The target is an archaeal ArnR1-like winged helix-turn-helix domain-containing protein.

Target sequence: MSYHRTLSDAKLSILNAIYKSGGFVNSLEELVDLTGYDKAQLSYHINGSADSKGLVELGLVDVVRQERGRLGVKLTALGKIFLTGREN

Starting nanobody, numbered sequentially along the chain: QVQLVESGGGLVQPGGSLRLSCAASGFTFSNNINIWVRQAPGKGPEWIAYIYGSRIGYRDDSTKGRFTISRDNAKNTLYLQMTSLKPEDTALYYCARLSRGIPYQFYRGPGTQVTVSS

Co-folded model of the target and the binder:
């Protein structure tokens, strides 16, 4: 059966913060600074939970593991199209 | 009422080909971002390719060059042509639609199973 979801304002805010940073943010700490969400809120929206689709699952970002346990977040090509609506 | 229904999955040997279809009702494909996504058992979803207006994009690489997205507006149908299939392509394949607007919306179909095995 088909299903439908509305994308939350929090997820859109996170996507926009990454986009304004050139499509990549080097750490979750940087995203905390850019969005005002704490790390638990960011993890919930990026990685999702048992009952909620995250931005990774929606295909809009990738998480990039970096040296010393840092987690970068990259906007995918799909995420860029979703935000910009490049119609022409 | 937006509905998306996939078909064309099945069991195929490595090296084989399949063409997946996604029939849409309740909207036209030309006005929305249309996407093929797959989800292998125990893994998260992985988008494969999208089409939006005249623009087509592919996710990096294990599938690019082997998978081709297309659409037929007269039939309101999205396609994924898959060739040189490998066991790691085994997954549930579904189409999705992203509507930019207020609010932003996400739709998907129930999917069609692709199993690549000898």
């Amino acid at each position: 059966m088909s299903y439908h979801r509305t994308l939350s304002d929090a997820k859109l805010s996170i996507l926009n913060a990454i986009y304004k940073s050139g499509g990549f943010v080097n750490s979750l700490e940087e995203l905390v600074d850019l969005t005002g969400y704490d790390k638990a809120q960011l993890s919930y929206h990026i990685n999702g939970s048992a009952d909620s689709k995250g931005l990774v699952e929606l295909g809009l970002v990738d998480v990039v593991r970096q040296e010393r346990g840092r987690l970068g977040v990259k906007l995918t090509a799909l995420g860029k199209i979703f935000l910009t609506g490049r119609e022409n | 009422q937006v509905q998306l229904v996939e078909s064309g999955g099945g069991l195929v040997q490595p090296g084989g080909s399949l063409r997946l279809s996604c029939a849409a009702s309740g909207f036209t494909f030309s006005n929305n971002i249309n996407i093929w996504v797959r989800q292998a058992p125990g893994k998260g979803p992985e988008w494969i390719a999208y089409i939006y207006g005249s623009r087509i994009g592919y996710r990096d690489d294990s599938t690019k060059g082997r998978f081709t997205i297309s659409r037929d507006n007269a039939k309101n149908t999205l396609y994924l042509q898959m060739t040189s299939l490998k066991p790691e392509d085994t997954a549930l394949y579904y189409c999705a639609r992203l509507s930019r607007g207020i609010p932003y919306q996400f739709y998907r179909g129930p999917g069609t199973q692709v199993t690549v095995s000898s």

All structures and binding effects here are computed estimates that await experimental confirmation.

## Round 1: L98I and R100N

L98I with R100N is a predicted regression from the starting design, our first reference. In the binder's CDR3 loop, L98 rests against target L78 and F82, while R100 hydrogen-bonds to the backbone of target F82 and L83. The variant cannot be placed reliably, so its contacts cannot tell us which change is responsible.

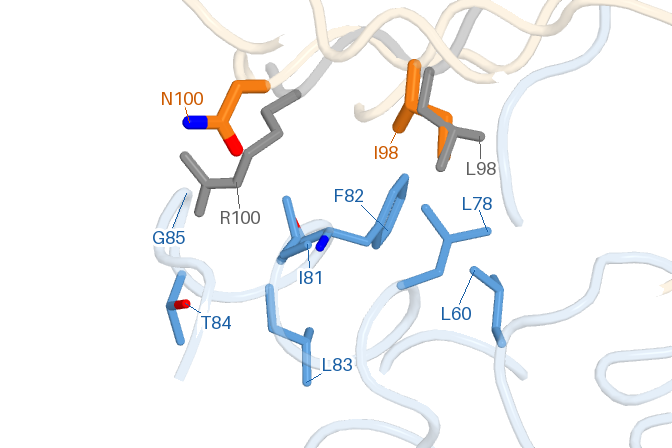
L98I and R100N (old side chains gray, new orange) near target L78, F82 and L83 (blue). Here and below, any dashes link polar atoms that lie close in one sampled model; the text goes by what most predictions agree on, which may be fewer bonds.

## Round 2: I33W

I33W is predicted to be unfavorable for binding. I33, in CDR1, sits against target I81 and F82, hydrophobic neighbors on a helix. Tryptophan may be too bulky to suit this spot, though there is no dependable model of the new complex to check.

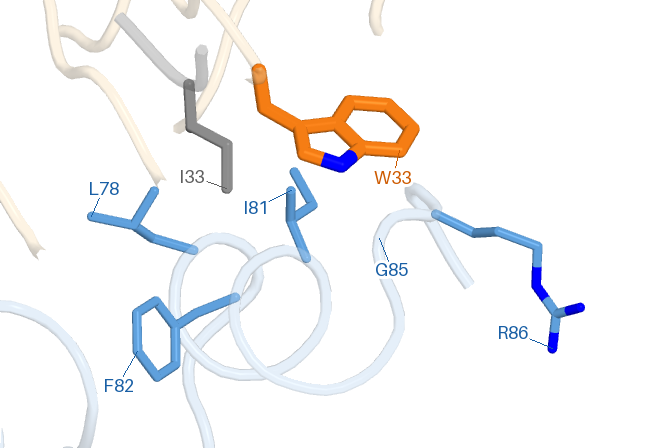
I33W beside target I81 and F82.

## Round 3: I102E and F106Y

By the computed estimate, I102E with F106Y likely favors complex formation, and both CDR3 changes enter the reference. Position 102 makes no lasting contact before or after. Y106 keeps phenylalanine's backbone hydrogen bond with target R5 and its packing against target L58, and adds contact with target Y3. That aromatic contact could explain the gain, but neither change is tested alone.

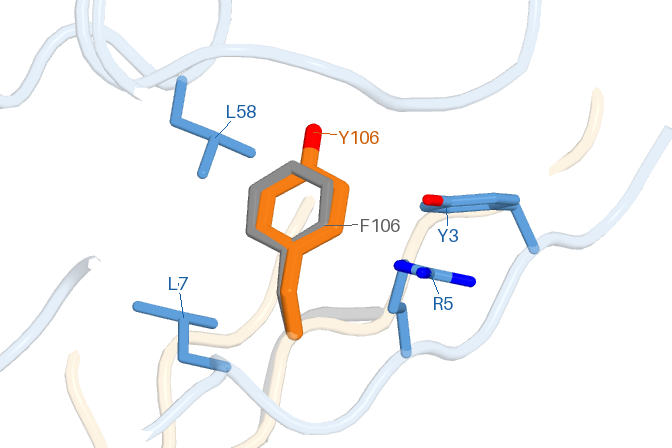
F106Y among target Y3, R5, L7 and L58.

## Round 4: Y107Q

Y107Q is a predicted improvement on the reference and is carried forward. Both tyrosine and glutamine at this CDR3 position lie against target H4, while binder P103 loses contact with target T6. A smaller polar side chain may suit the histidine better, but the contacts do not explain the gain.

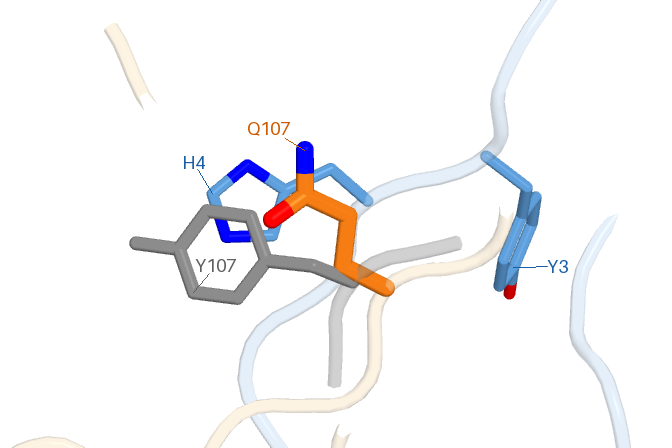
Y107Q next to target Y3 and H4.

## Round 5: I33L and Q105T

I33L with Q105T is computed to be unfavorable for binding. Binder position 33 trades target I81 for L78 while keeping F82. In CDR3, T105 still touches target H4 but lacks glutamine's hydrogen bond to it, probably because threonine is shorter. Binder W47 also loses a hydrogen bond to the backbone of target G59, so the cost has several possible sources.

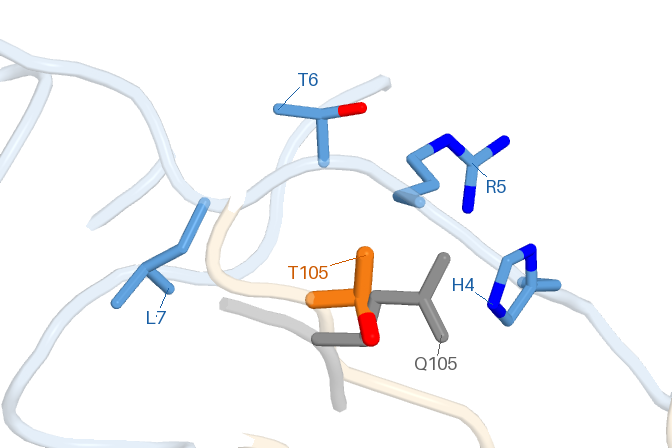
Q105T along target H4, R5, T6 and L7.

## Round 6: Y50W and Y104F

Y50W with Y104F likely disfavors complex formation, by a large predicted margin. W50, in CDR2, retains contact with target L78 and I81. F104, in CDR3, retains the backbone bond with target L7 and the packing against L12 and F82, and now leans on L7 too. Elsewhere, binder W47 loses its contacts with target G59 and L78, which suggests that even aromatic swaps can disturb their neighbors.

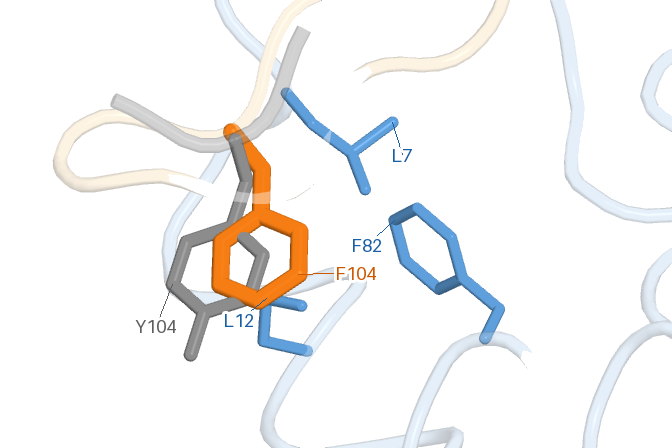
Y104F with target L7, L12 and F82.

## Round 7: S99D and Q105Y

S99D with Q105Y is a modelled step back from the reference. S99, in CDR3, only grazes target F82, and aspartate finds no stable partner. Y105 lies against target H4 and R5 but gives up the hydrogen bond to H4. Threonine loses the same bond, hinting that it matters, although both replacements come paired with another change.

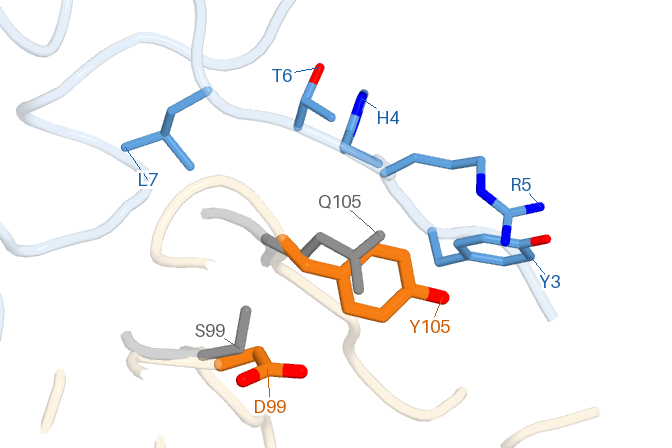
S99D and Q105Y near the target stretch from Y3 to L7.

## Round 8: R100K

R100K is expected to be unfavorable for binding. In the reference, arginine hydrogen-bonds to the backbone of target I81, F82 and L83, near a helix end. Lysine keeps only the bond to F82 and loses contact with target G85. Since the charge is unchanged, arginine's advantage probably lies in its broad guanidinium group, which can reach several carbonyl oxygens at once.

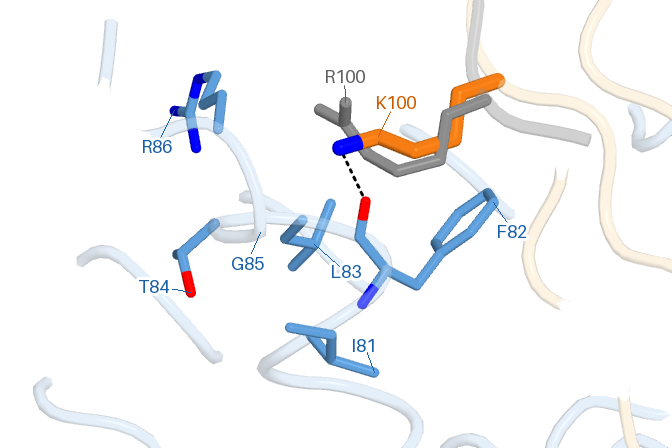
R100K beside the target stretch from I81 to R86.

## Round 9: Y104I and Y106V

The prediction is that Y104I with Y106V strongly disfavors complex formation. Binder Y104 covers target L12 and F82, and binder Y106 reaches target Y3, K53 and L58. Shorter, branched side chains may fail to span these surfaces, but the variant's placement is too uncertain to say.

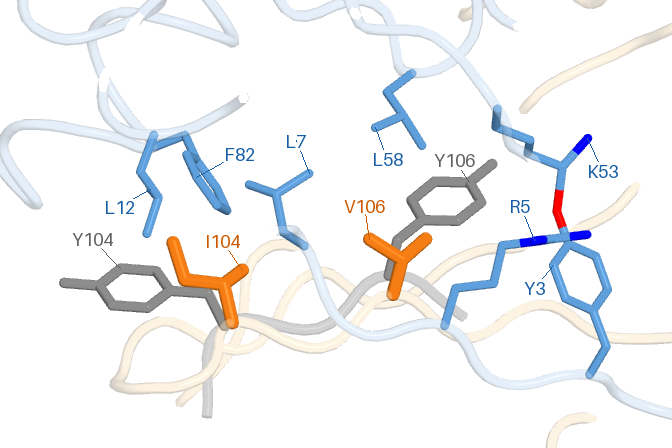
Y104I and Y106V with target Y3, L12, L58 and F82.

## Round 10: Y104R and Q107Y

Y104R with Q107Y is a large predicted regression from the reference. R104 keeps the backbone bond with target L7 and adds a hydrogen bond to the backbone of target F82, but leaves target L12. Y107 still touches target H4. Restoring this tyrosine undoes the favorable change of round 4, so arginine cannot be assigned the whole loss.

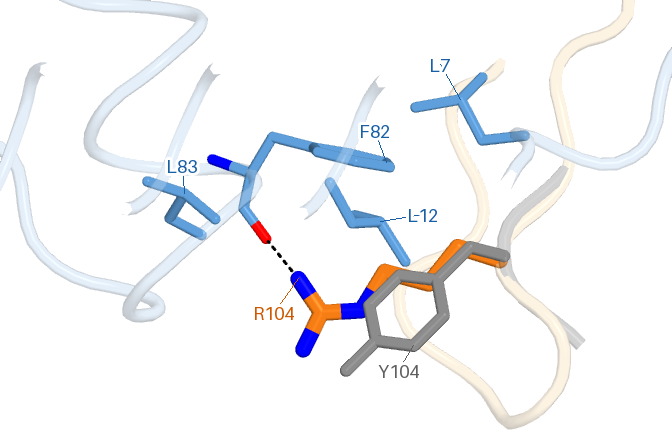
Y104R among target L7, L12, F82 and L83.

## Round 11: R97Y

R97Y is modelled as unfavorable for binding. R97, at the start of CDR3, just brushes target H4, and tyrosine makes no persistent contact. Binder R55 also loses touch with target R86. These small differences explain little; the arginine might instead support the loop's shape.

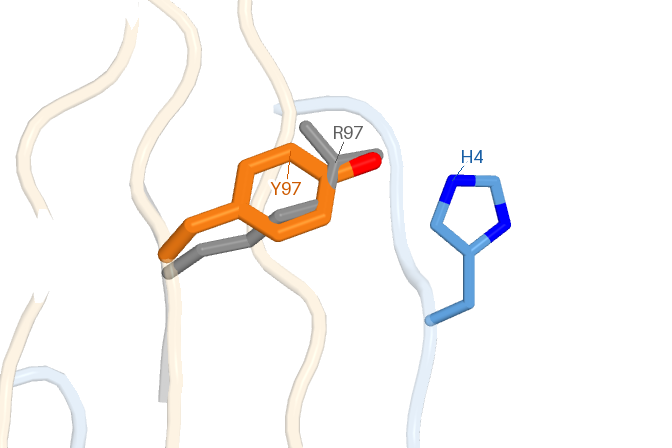
R97Y near target H4.

## Round 12: L98D and S99R

L98D with S99R likely disfavors complex formation, and the computed effect is large. L98 faces the hydrophobic target residues L78 and F82, whereas binder S99 hardly meets the target. Burying aspartate's charge there would plausibly be costly, but no trustworthy bound structure emerges, and the arginine may contribute too.

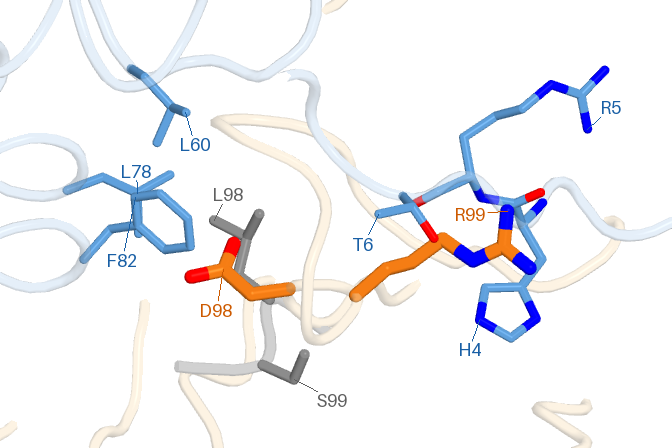
L98D and S99R, overlaid on the reference's pose, near target L60, L78 and F82.

## Round 13: I35W and Q107I

I35W with Q107I falls far below the reference in predicted binding. In CDR1, W35 adds target L58 to the existing contact with L78, while binder I107 stays against target H4. Meanwhile, framework residue W47 loses target G59 and L78. The new tryptophan may crowd it, though the loss of polar Q107 could also matter.

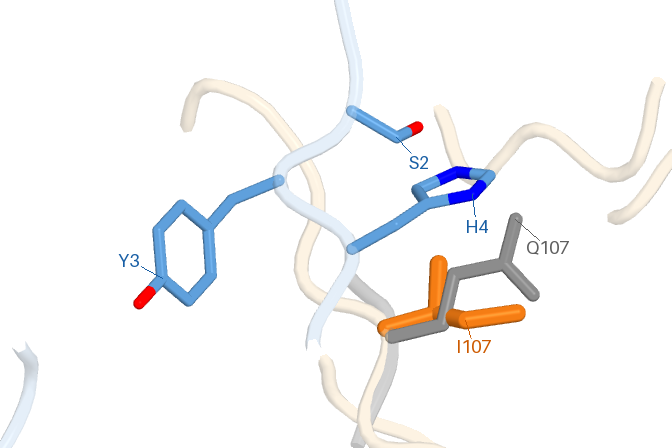
Q107I alongside target S2, Y3 and H4.

## Round 14: I33W and Q107W

I33W with Q107W is predicted to be highly unfavorable for binding. W33 spreads beyond target I81 and F82 onto L78 and G85, while Y52 of CDR2 loses target I81 and G85. This looks like one binder residue displacing another, consistent with round 2. W107 keeps contact with target H4, and its share of the loss is unknown.

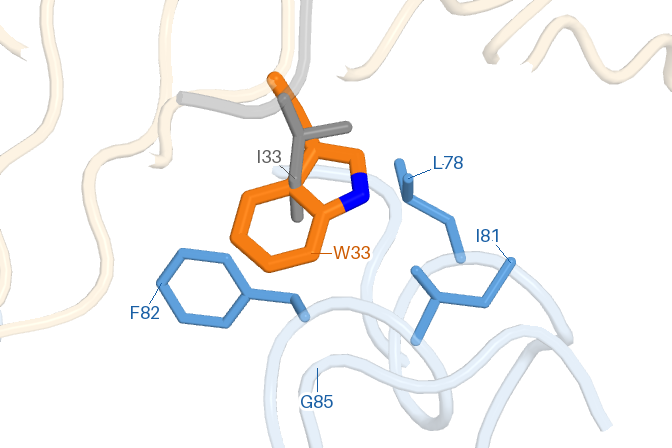
I33W with target L78, I81, F82 and G85.

## Round 15: Y50E

According to the model, Y50E likely disfavors complex formation by a wide margin. The binder's tyrosine ring lies on target L78 and I81, and the glutamate variant has no reliable pose. A charged carboxylate is presumably a poor cover for this nonpolar helix surface.

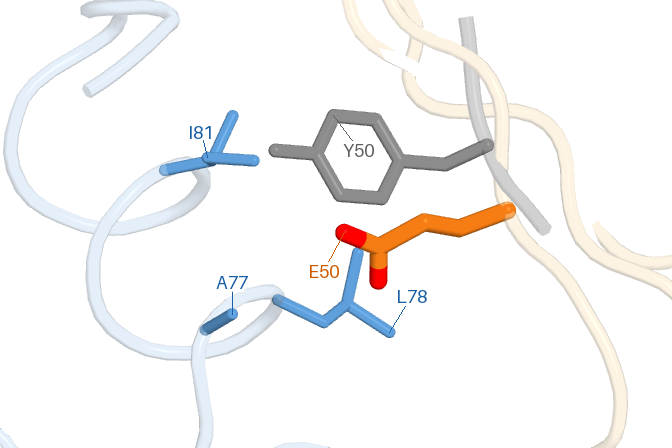
Y50E near target A77, L78 and I81.

## Round 16: Y52I and Y106H

Y52I with Y106H is a steep computed decline from the reference. Binder Y52 meets target I81 and G85, and binder Y106 meets target Y3, K53 and L58. Shrinking both may loosen separate parts of the interface, but the new contacts cannot be established.

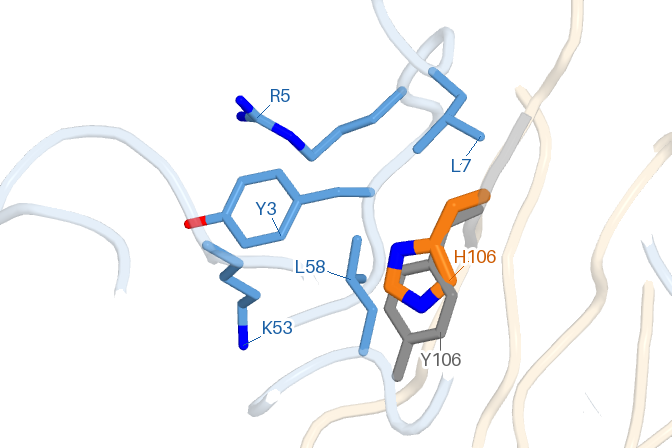
Y106H among target Y3, R5, K53 and L58.

## Round 17: R55E and Y104R

R55E with Y104R is expected to be very unfavorable for binding. R55, in CDR2, touches target I81 and R86 and hydrogen-bonds to the backbone of target G85; glutamate keeps none of this. R104 again bonds to the backbone of target F82 and this time retains target L12, so losing L12 cannot explain both arginine results.

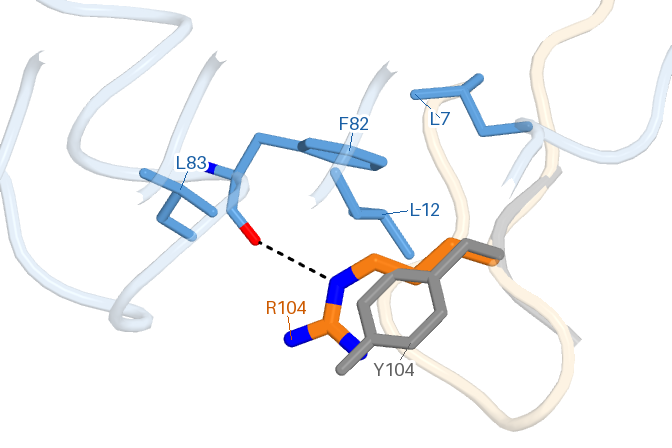
Y104R beside target L7, L12, F82 and L83.

## Round 18: L98Y and Y104K

In the prediction, L98Y with Y104K likely favors complex formation, and the pair joins the reference. Y98 keeps target L78 and F82, extends to L58 and L60, and hydrogen-bonds to the L58 backbone. K104 preserves tyrosine's contacts and adds packing against target L7, presumably through its hydrocarbon stem. A ring with a polar tip seems well suited to position 98, but the two effects cannot be separated.

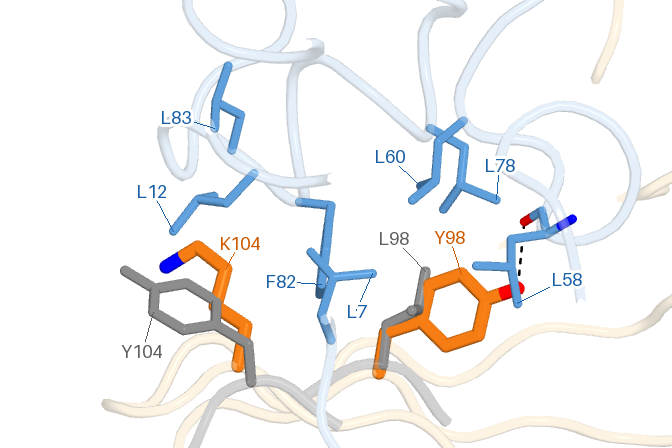
L98Y and Y104K with target L7, L12, L58, L60, L78 and F82.

## What the predictions favor

The best design carries L98Y, I102E, Y104K, F106Y and Y107Q. Its predicted binding is far better than the start's, and its interface is modelled with confidence.

Final sequence: QVQLVESGGGLVQPGGSLRLSCAASGFTFSNNINIWVRQAPGKGPEWIAYIYGSRIGYRDDSTKGRFTISRDNAKNTLYLQMTSLKPEDTALYYCARYSRGEPKQYQRGPGTQVTVSS

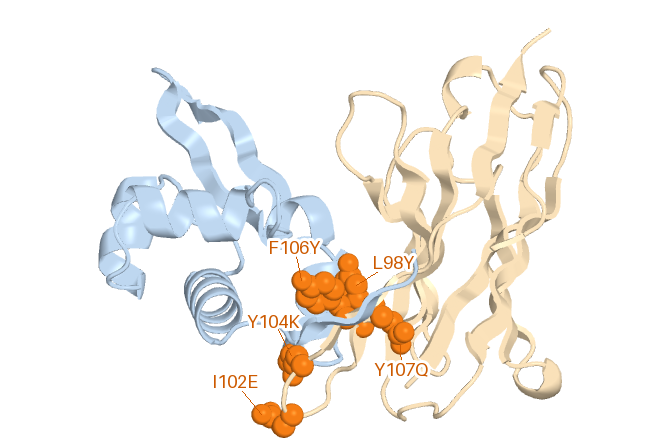
The final complex, with the target pale blue, the binder pale orange and the changed side chains as orange spheres.

The predictions favor hydrophobic cover for target L78, I81 and F82, supplied by isoleucines at binder positions 33 and 35 and by aromatic W47, Y50, Y52 and Y98. At binder position 100, they prefer arginine, which bonds to the backbone at that helix's end.

They also favor keeping the backbone pairing of binder positions 104, 106 and 108 with target L7, R5 and Y3. Along this stretch, the best design has tyrosine at 106, glutamines at 105 and 107 against target H4, and lysine at 104, tested only alongside Y98.

The changes to avoid are tryptophan at binder position 33, glutamate at 50, tyrosine at 97 and lysine at 100. Paired changes also caution against tryptophan at 35 or 50, acidic residues at 55 or 98, arginine at 104 and smaller residues at 106. Added contacts are a poor guide to predicted binding when neighboring residues lose theirs.